Nanobody design against a DNA alkylation repair protein

A lone tyrosine, set on a helix among charged neighbours, is the most distinctive residue of this site on a DNA alkylation repair protein from the Terrabacteria group. The site is mostly helical, and the sequence shown may be one domain of the protein. Every structure here, and every gain, loss or tie, is a computed estimate and not a measurement.

Target sequence: MPYIVGGYLFDKPRDVLYDLARSQNLWERRTAIVSTAYFIKQGDVADTFTIAEMLLNDDHDLIHKALGGWLREAGKKDQQELLRFLDLHAATMPRTALRYAIEHLDKAQRDHYRGMKQAM

Starting nanobody: EVQLVESGGGLVQPGGSLRLSCAASGSISDILNTAWYRQAPGKGRELVAGINFNGKLNYADSVKGRFTISRDNAKNTLYLQMNSLRPEDTAVYYCAFLLYYRDRSIGVVYWGQGTLVTVSS

A model of the two together, with the target as the first chain:
Amino acid sequence: MPYIVGGYLFDKPRDVLYDLARSQNLWERRTAIVSTAYFIKQGDVADTFTIAEMLLNDDHDLIHKALGGWLREAGKKDQQELLRFLDLHAATMPRTALRYAIEHLDKAQRDHYRGMKQAM
Amino acid sequence: EVQLVESGGGLVQPGGSLRLSCAASGSISDILNTAWYRQAPGKGRELVAGINFNGKLNYADSVKGRFTISRDNAKNTLYLQMNSLRPEDTAVYYCAFLLYYRDRSIGVVYWGQGTLVTVSS
């Protein structure tokens, strides 16, 4: 169910997130991933992982930090989805994003995902 | 509903080349990402190459310089040109389309059924 802020401005708030995620403006892309926090608090982590996949190869460190932080928070709600995402992407994703995303995993898991890039 | 059909796999000698195709049909909407993954026997599925919503390419280090990903948007077809193939490239290759549907406000990942590539002397 979409939440409306300030009346009728956001009939489909997910559409706004995905438009922001595709923006050429760095701050709009960052806003897209940060705003998924709203859905994480509702227990819905799907947009966090979808937008993270869209932005994994972004050039800016601010995006990498935001992705990693919100992947970590989504993983707190659904660790299995975080592990599935990392299985696919840990070898290729930015190291800063990976470091943040795995922060609360156990040591064996952290060592595993850190090591996937070296195996390439 | 979307269907992805991979083709172009087969048996090839080391050093050879193959070109994989992935044709998407059905209700194609906004493409957020398209990619090739592979799964070798006894291993997990891993990203090989991808094309993001803005056309930016991404490659696993193990295939850089040998593989080229491309997409024909008019045909909704994703390609992977694989050159200088090695035995370690042996795997089932899967294409994936990440689509966004505004009418449902949802992102959906579609996977193909896979095409086998075997590199053996």
């Amino acid at each position: 169910m979409p939440y409306i802020v300030g009346g009728y401005l956001f009939d489909k708030p997910r559409d706004v997130l995905y438009d922001l995620a595709r923006s050429q403006n760095l701050w709009e892309r960052r806003t897209a991933i940060v705003s998924t926090a709203y859905f994480i608090k509702q227990g819905d982590v799907a947009d966090t992982f979808t937008i993270a996949e869209m932005l994994l190869n972004d050039d800016h460190d601010l995006i990498h930090k935001a992705l990693g932080g919100w992947l970590r928070e989504a993983g707190k709600k659904d660790q299995q989805e975080l592990l599935r995402f990392l299985d696919l992407h840990a070898a290729t994703m930015p190291r800063t994003a990976l470091r943040y995303a795995i922060e609360h995993l156990d040591k064996a898991q952290r060592d595993h995902y850190r090591g996937m890039k070296q195996a390439m | 509903e979307v269907q992805l059909v991979e083709s172009g796999g087969g048996l090839v000698q080391p050093g050879g080349s193959l070109r994989l195709s992935c044709a998407a049909s059905g209700s194609i909407s906004d493409i957020l990402n398209t990619a090739w993954y592979r799964q070798a026997p006894g291993k997990g599925r891993e990203l090989v190459a991808g094309i993001n919503f803005n056309g930016k390419l991404n490659y696993a280090d193990s295939v850089k310089g040998r593989f080229t990903i491309s997409r024909d948007n008019a045909k909704n077809t994703l390609y992977l040109q694989m050159n200088s193939l090695r035995p370690e490239d042996t795997a089932v290759y899967y294409c994936a389309f990440l689509l966004y549907y505004r009418d449902r406000s949802i992102g959906v990942v579609y996977w193909g059924q896979g095409t086998l590539v075997t590199v053996s002397s």

Numbering runs sequentially along each chain, not by an antibody scheme. The tyrosine is the target's Tyr18. Each candidate makes one mutation in the nanobody and is compared with the running best, which is initially the starting design.

Candidate 1. With isoleucine in place of Leu57 in CDR2, predicted binding is weaker. The leucine only grazes the target's Asn57, and the isoleucine has no lasting contact. So small a change in contacts does not readily explain the drop.

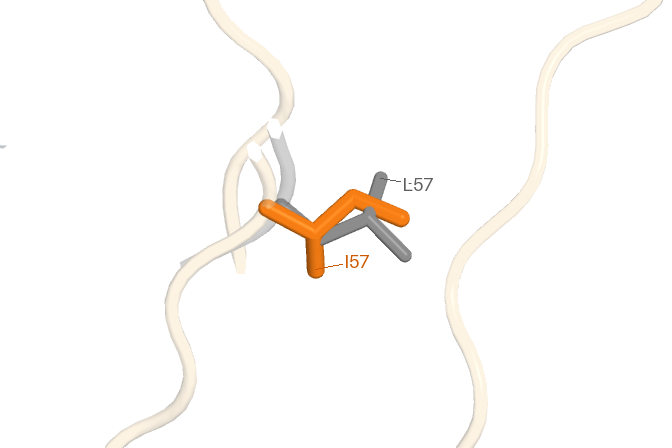
Isoleucine in place of Leu57, with the old side chain gray and the new one orange; target residues, blue in these close-ups, are too distant to appear here. Only one of the repeated predictions is pictured each time, with dashes for its possible hydrogen bonds; the text counts only contacts that most of the models share.

Candidate 2. Arginine in place of Tyr100 in CDR3 ranks far lower. The tyrosine lies against the target's Asp15 and Tyr18 and hydrogen bonds to the side chain and backbone of Asp15. The arginine variant has no reliable pose, suggesting that a charge complementary to Asp15 cannot stand in for the ring's fit.

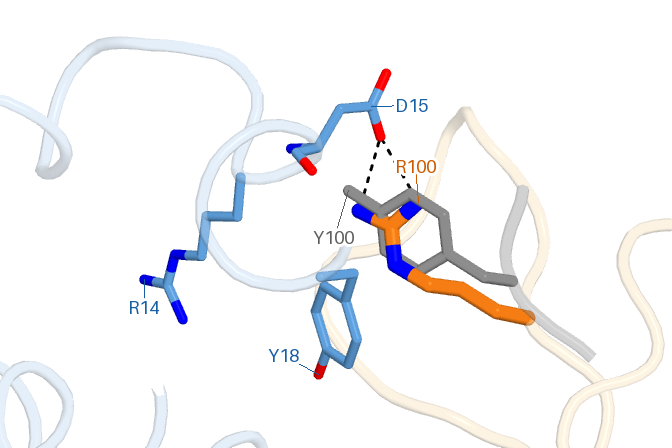
Arginine in place of Tyr100, with target Arg14, Asp15 and Tyr18.

Candidate 3. Lysine in place of Leu32 in CDR1 underperforms badly in silico. The leucine rests on the target's Tyr18, Arg22 and Met54, while the lysine variant cannot be placed with confidence. A positive charge is probably unwelcome on this largely greasy patch beside an arginine.

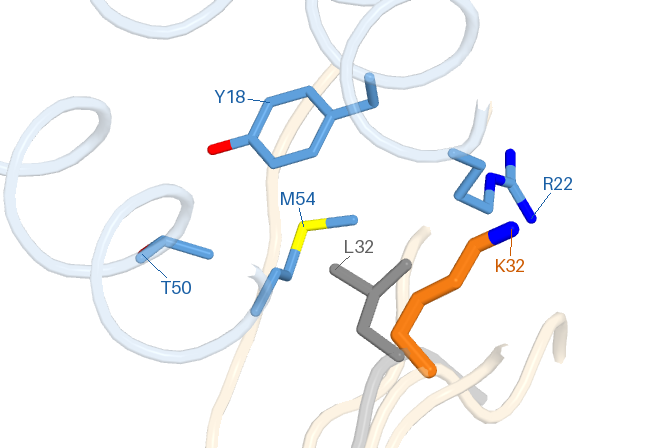
Lysine in place of Leu32, overlaid on the earlier pose, with target Tyr18, Arg22, Thr50 and Met54.

Candidate 4. Tryptophan in place of Leu32 makes predicted binding much weaker. No dependable pose replaces the leucine's packing on target Tyr18, Arg22 and Met54. Tryptophan is hydrophobic too, so its bulk and shape are the likely problem.

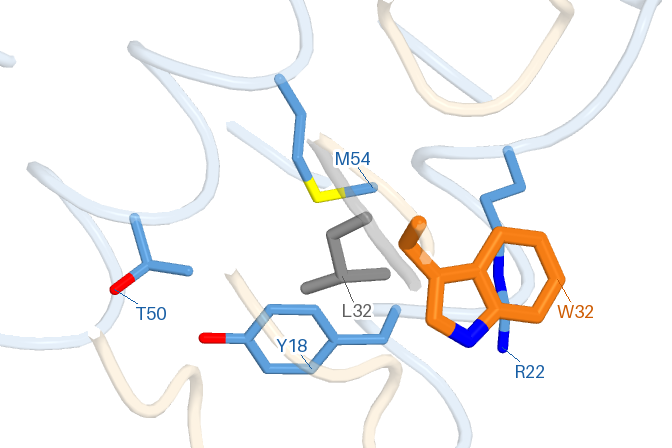
Tryptophan in place of Leu32, overlaid on the earlier pose, with target Tyr18, Arg22, Thr50 and Met54.

Candidate 5. With aspartate in place of Tyr100, the design ranks far lower. Its pose is uncertain, but the mutation removes the ring that covers target Asp15 and Tyr18. It also offers a negative charge where Asp15 had a hydrogen-bond partner, which may add repulsion.

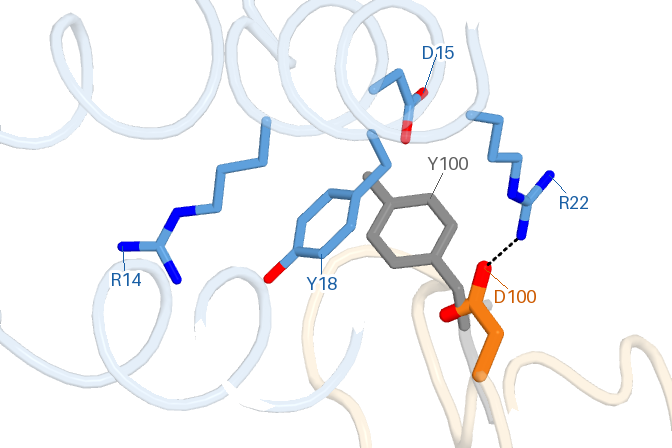
Aspartate in place of Tyr100, with target Arg14, Asp15, Tyr18 and Arg22.

Candidate 6. Phenylalanine in place of Tyr100 underperforms by a wide margin in silico. The only chemical difference is the missing hydroxyl, yet no trustworthy pose emerges. A wholly nonpolar ring seems a poor neighbour for target Asp15, with which the tyrosine hydrogen bonds.

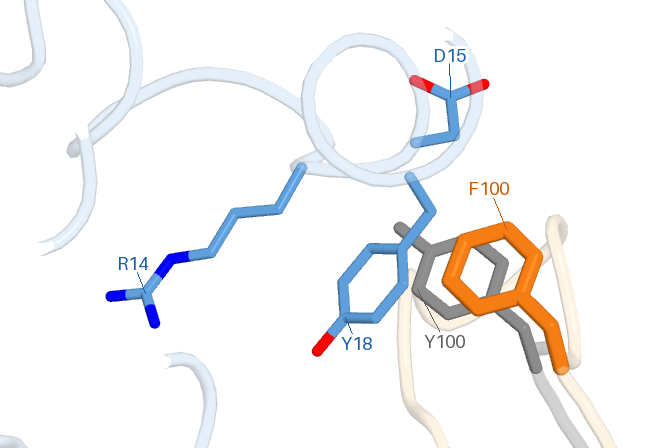
Phenylalanine in place of Tyr100, with target Arg14, Asp15 and Tyr18.

Candidate 7. Asparagine in place of Lys56 in CDR2 gives weaker predicted binding. The lysine forms a salt bridge with target Asp59, leans on target Asn57 and hydrogen bonds to its backbone. The shorter, neutral asparagine merely brushes Asn57. The nanobody's Asn58 gains a hydrogen bond to that residue as its Asn52 loses one, so the loss of lysine's reach and charge probably accounts for the drop.

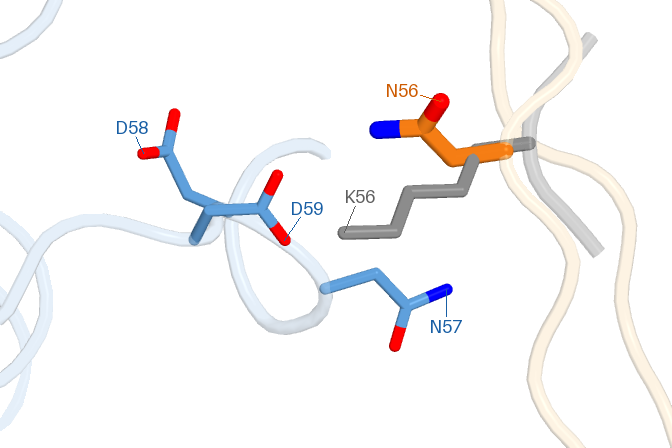
Asparagine in place of Lys56, with target Asn57, Asp58 and Asp59.

Candidate 8. Proline in place of Tyr100 ranks far lower. The variant has no convincing pose. Proline can supply neither the tyrosine's broad face against target Tyr18 nor its hydrogen bonding to Asp15, and it may also distort CDR3.

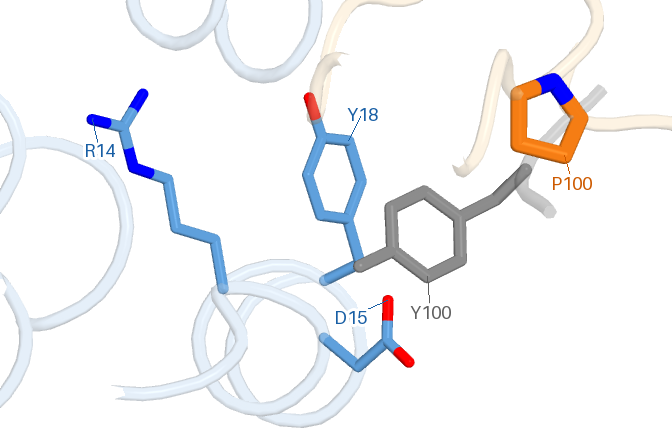
Proline in place of Tyr100, with target Arg14, Asp15 and Tyr18.

Candidate 9. Serine in place of Asp103 in CDR3 outperforms the running best in silico. Neither residue holds a persistent contact with the target, so direct contacts do not explain the gain. Removing a negative charge from a loop that faces target Asp15 and Asp19 might help. Ser103 is carried forward into the new running best.

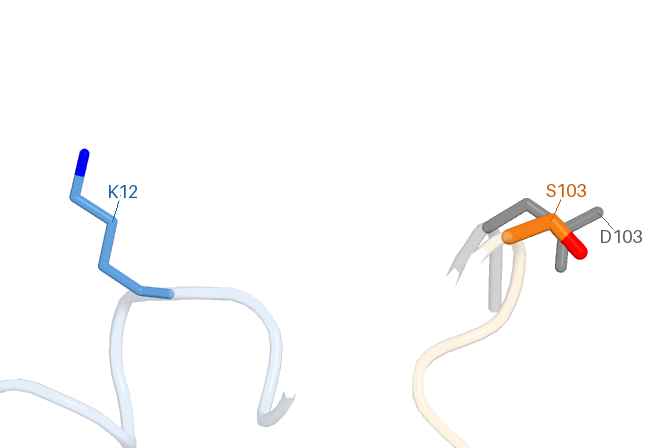
Serine in place of Asp103, with target Lys12.

Candidate 10. With isoleucine in place of Leu32, predicted binding is much weaker. In the running best the leucine packs against target Tyr18 and Met54, but isoleucine keeps only Met54. The nanobody's Asn33 gains a hydrogen bond to the backbone of target Glu53, while its Tyr37, Leu47 and Asn52 lose contacts with target His89, Leu88 and Met54, respectively. Moving the side chain's branch point appears enough to unsettle the wider interface.

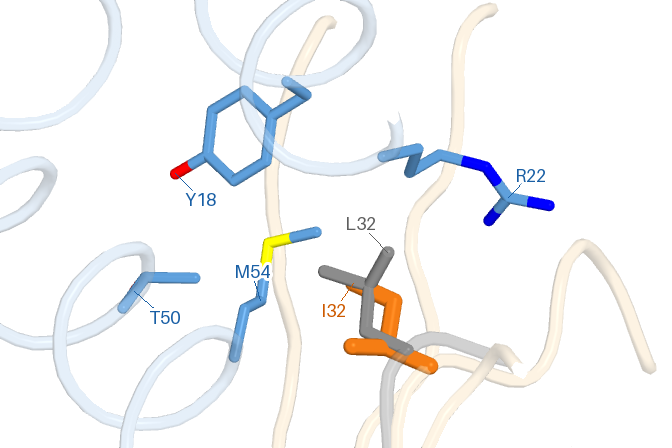
Isoleucine in place of Leu32, with target Tyr18, Arg22, Thr50 and Met54.

Candidate 11. Glycine in place of Leu32 ranks far lower. Nothing remains of the side chain that spans target Tyr18 and Met54, and the pose becomes unreliable. Together with the other mutations here, this points to a need for leucine's particular size and shape.

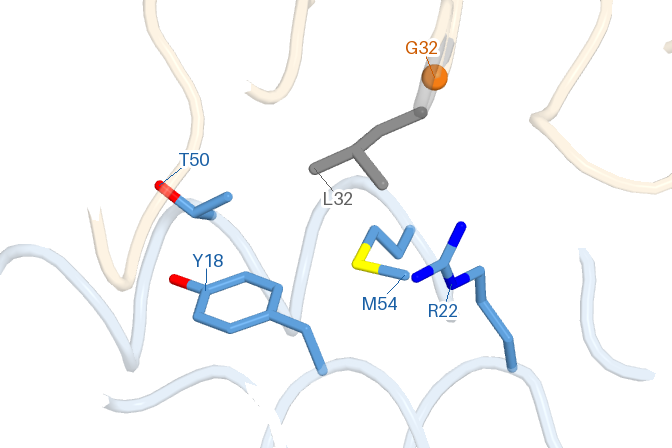
Glycine in place of Leu32, overlaid on the earlier pose, with target Tyr18, Arg22, Thr50 and Met54.

Candidate 12. Arginine in place of Val109 in CDR3 makes predicted binding stronger. The valine has no stable contact with the target, whereas the long, positive arginine reaches target Glu53 and forms a salt bridge, the likely source of the gain. In the framework, Glu46 picks up packing on target Met116 and Ser62 leaves target Met120. Arg109 joins Ser103 in the running best.

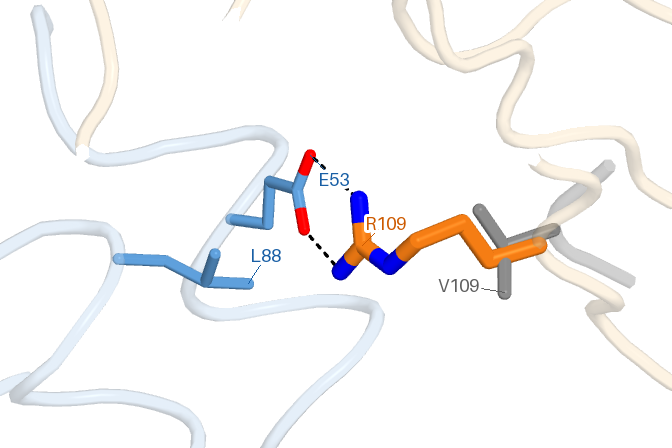
Arginine in place of Val109, with target Glu53 and Leu88.

Candidate 13. Histidine in place of Tyr100 underperforms in silico. It keeps the packing on target Asp15 and Tyr18 and a hydrogen bond to the Asp15 side chain, but loses the bond to its backbone. The nanobody's Ser105 also loses its bond to Asp15, although Ser103 gains one, and Ser62 and Ile106 find new packing on the target. The smaller polar ring seems to do only part of tyrosine's job.

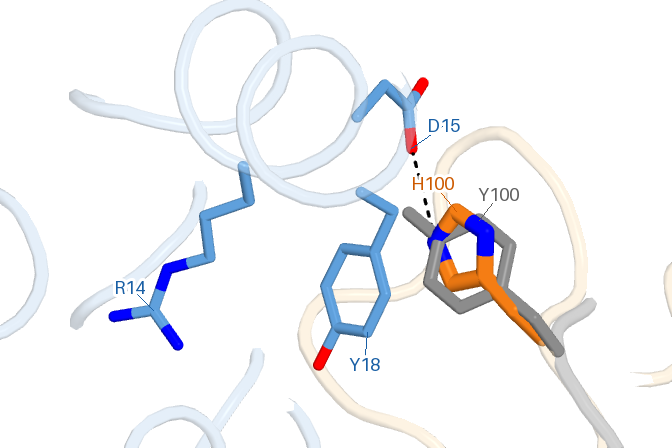
Histidine in place of Tyr100, with target Arg14, Asp15 and Tyr18.

Candidate 14. With asparagine in place of Asp30 in CDR1, the design ranks about level. Asp30 forms a salt bridge with target Arg22 in the starting design but only skims it in the running best, as does asparagine, so the negative charge appears dispensable. The nanobody's Tyr37 gains a hydrogen bond to target Glu53 without evident benefit. The running best keeps Asp30.

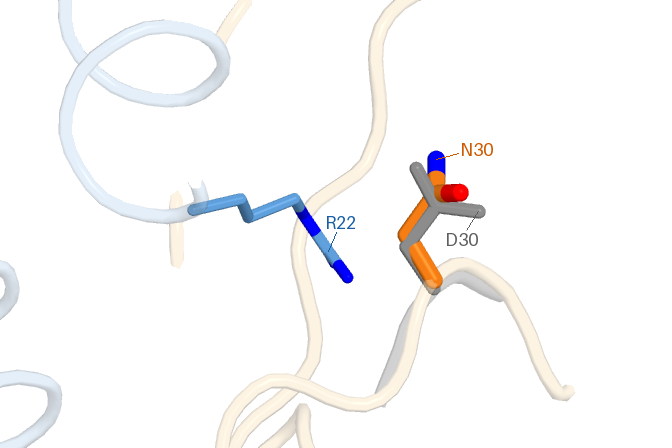
Asparagine in place of Asp30, with target Arg22.

Candidate 15. Tyrosine in place of Phe53 in CDR2 leaves predicted binding essentially unchanged. Both rings sit on target Arg22 and Met54, and tyrosine adds a hydrogen bond to the backbone of target Ala21. That bond may only repay the cost of taking the hydroxyl out of water. Phe53 stays.

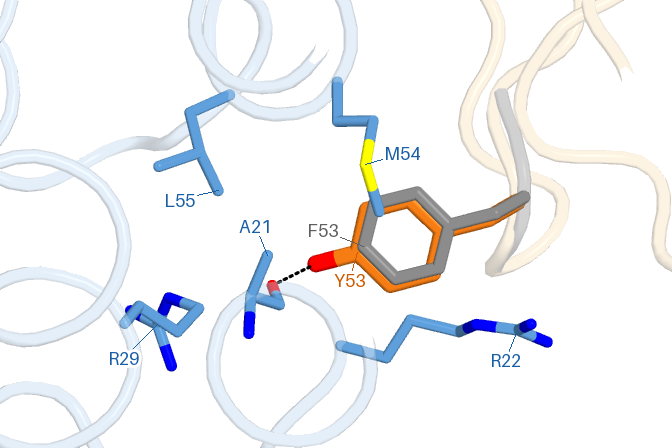
Tyrosine in place of Phe53, with target Ala21, Arg22 and Met54.

Candidate 16. Aspartate in place of Leu98 in CDR3 ranks far lower. The leucine nestles against target Thr50 and Glu53, while the aspartate variant yields no credible pose. It probably suffers both from losing nonpolar packing and from putting a negative charge beside Glu53.

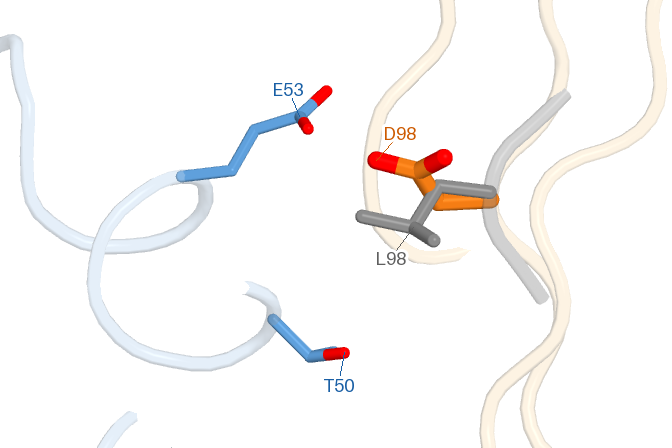
Aspartate in place of Leu98, overlaid on the earlier pose, with target Thr50 and Glu53.

Candidate 17. With tryptophan in place of Tyr100, predicted binding is weaker. The larger ring packs on target Arg14 as well as Asp15 and Tyr18, but tyrosine's hydrogen bonds disappear, as does the salt bridge from the nanobody's Arg102 to Asp15. New packing by its Asp30 and Ser62 does not compensate. Like histidine, tryptophan retains a pose, hinting that an aromatic ring with some polarity is partly tolerated, though the contacts do not show why it fares better than phenylalanine.

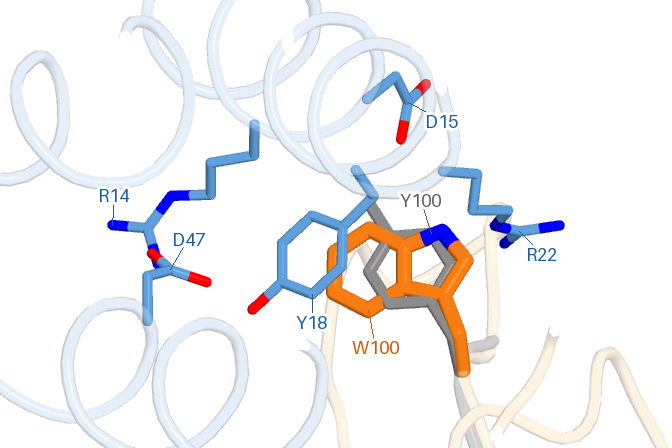
Tryptophan in place of Tyr100, with target Arg14, Asp15 and Tyr18.

Candidate 18. Lysine in place of Asp30 underperforms severely in silico. Where the aspartate lightly meets target Arg22, lysine brings a like charge close to it and forms a salt bridge with target Asp19. The nanobody's Arg102 loses its own bridge to Asp19, and Glu46 and Asn52 also lose contacts, despite gains at Lys56 and Ser62. Since neutral asparagine is tolerated, repulsion from Arg22 and competition for Asp19 are plausible causes.

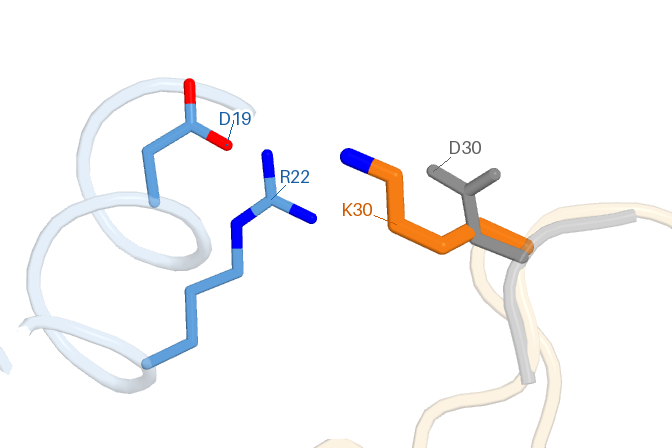
Lysine in place of Asp30, with target Asp19 and Arg22.

The best design overall is candidate 12, with serine in place of Asp103 and arginine in place of Val109. It ranks far higher than the start, and its interface is predicted with confidence.

Final nanobody: EVQLVESGGGLVQPGGSLRLSCAASGSISDILNTAWYRQAPGKGRELVAGINFNGKLNYADSVKGRFTISRDNAKNTLYLQMNSLRPEDTAVYYCAFLLYYRSRSIGVRYWGQGTLVTVSS

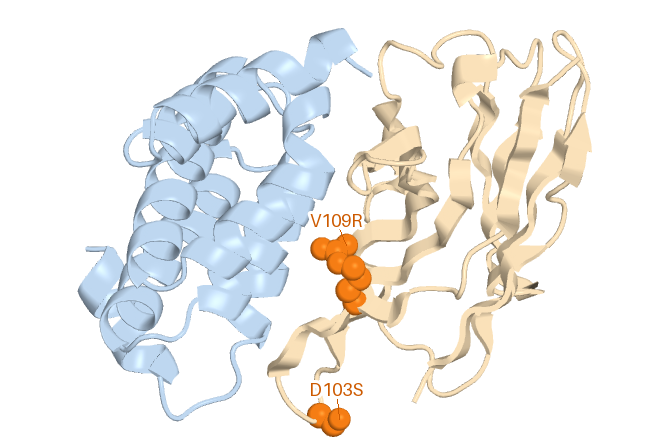
The final complex, with the target pale blue, the nanobody pale orange and the side chains that differ from the start as orange spheres.

Against this target, the predictions favor close-fitting side chains around its Tyr18. Nanobody position 100 calls for tyrosine, whose ring covers Tyr18 while it hydrogen bonds to target Asp15. Position 32 calls for leucine against target Tyr18 and Met54, and position 98 favors leucine over aspartate against target Thr50 and Glu53. Either phenylalanine or tyrosine serves at position 53, on target Arg22 and Met54.

Around this core, the predictions favor long, positive side chains that reach the target's acids: Lys56 to Asp59 and Arg109 to Glu53. The nanobody's Arg102 likewise pairs with target Asp15 and Asp19, and its framework packs around target Leu88, Met116 and Met120, though these positions are untested. Serine is preferred to aspartate at position 103, and leucine to isoleucine at 57, for reasons the contacts leave open.

The changes to avoid are replacing Leu32 or Tyr100, even with close relatives, putting a negative charge at position 98, and putting a positive one at position 30 beside target Arg22. A new hydrogen bond or salt bridge does not by itself improve predicted binding, particularly if it displaces an existing one.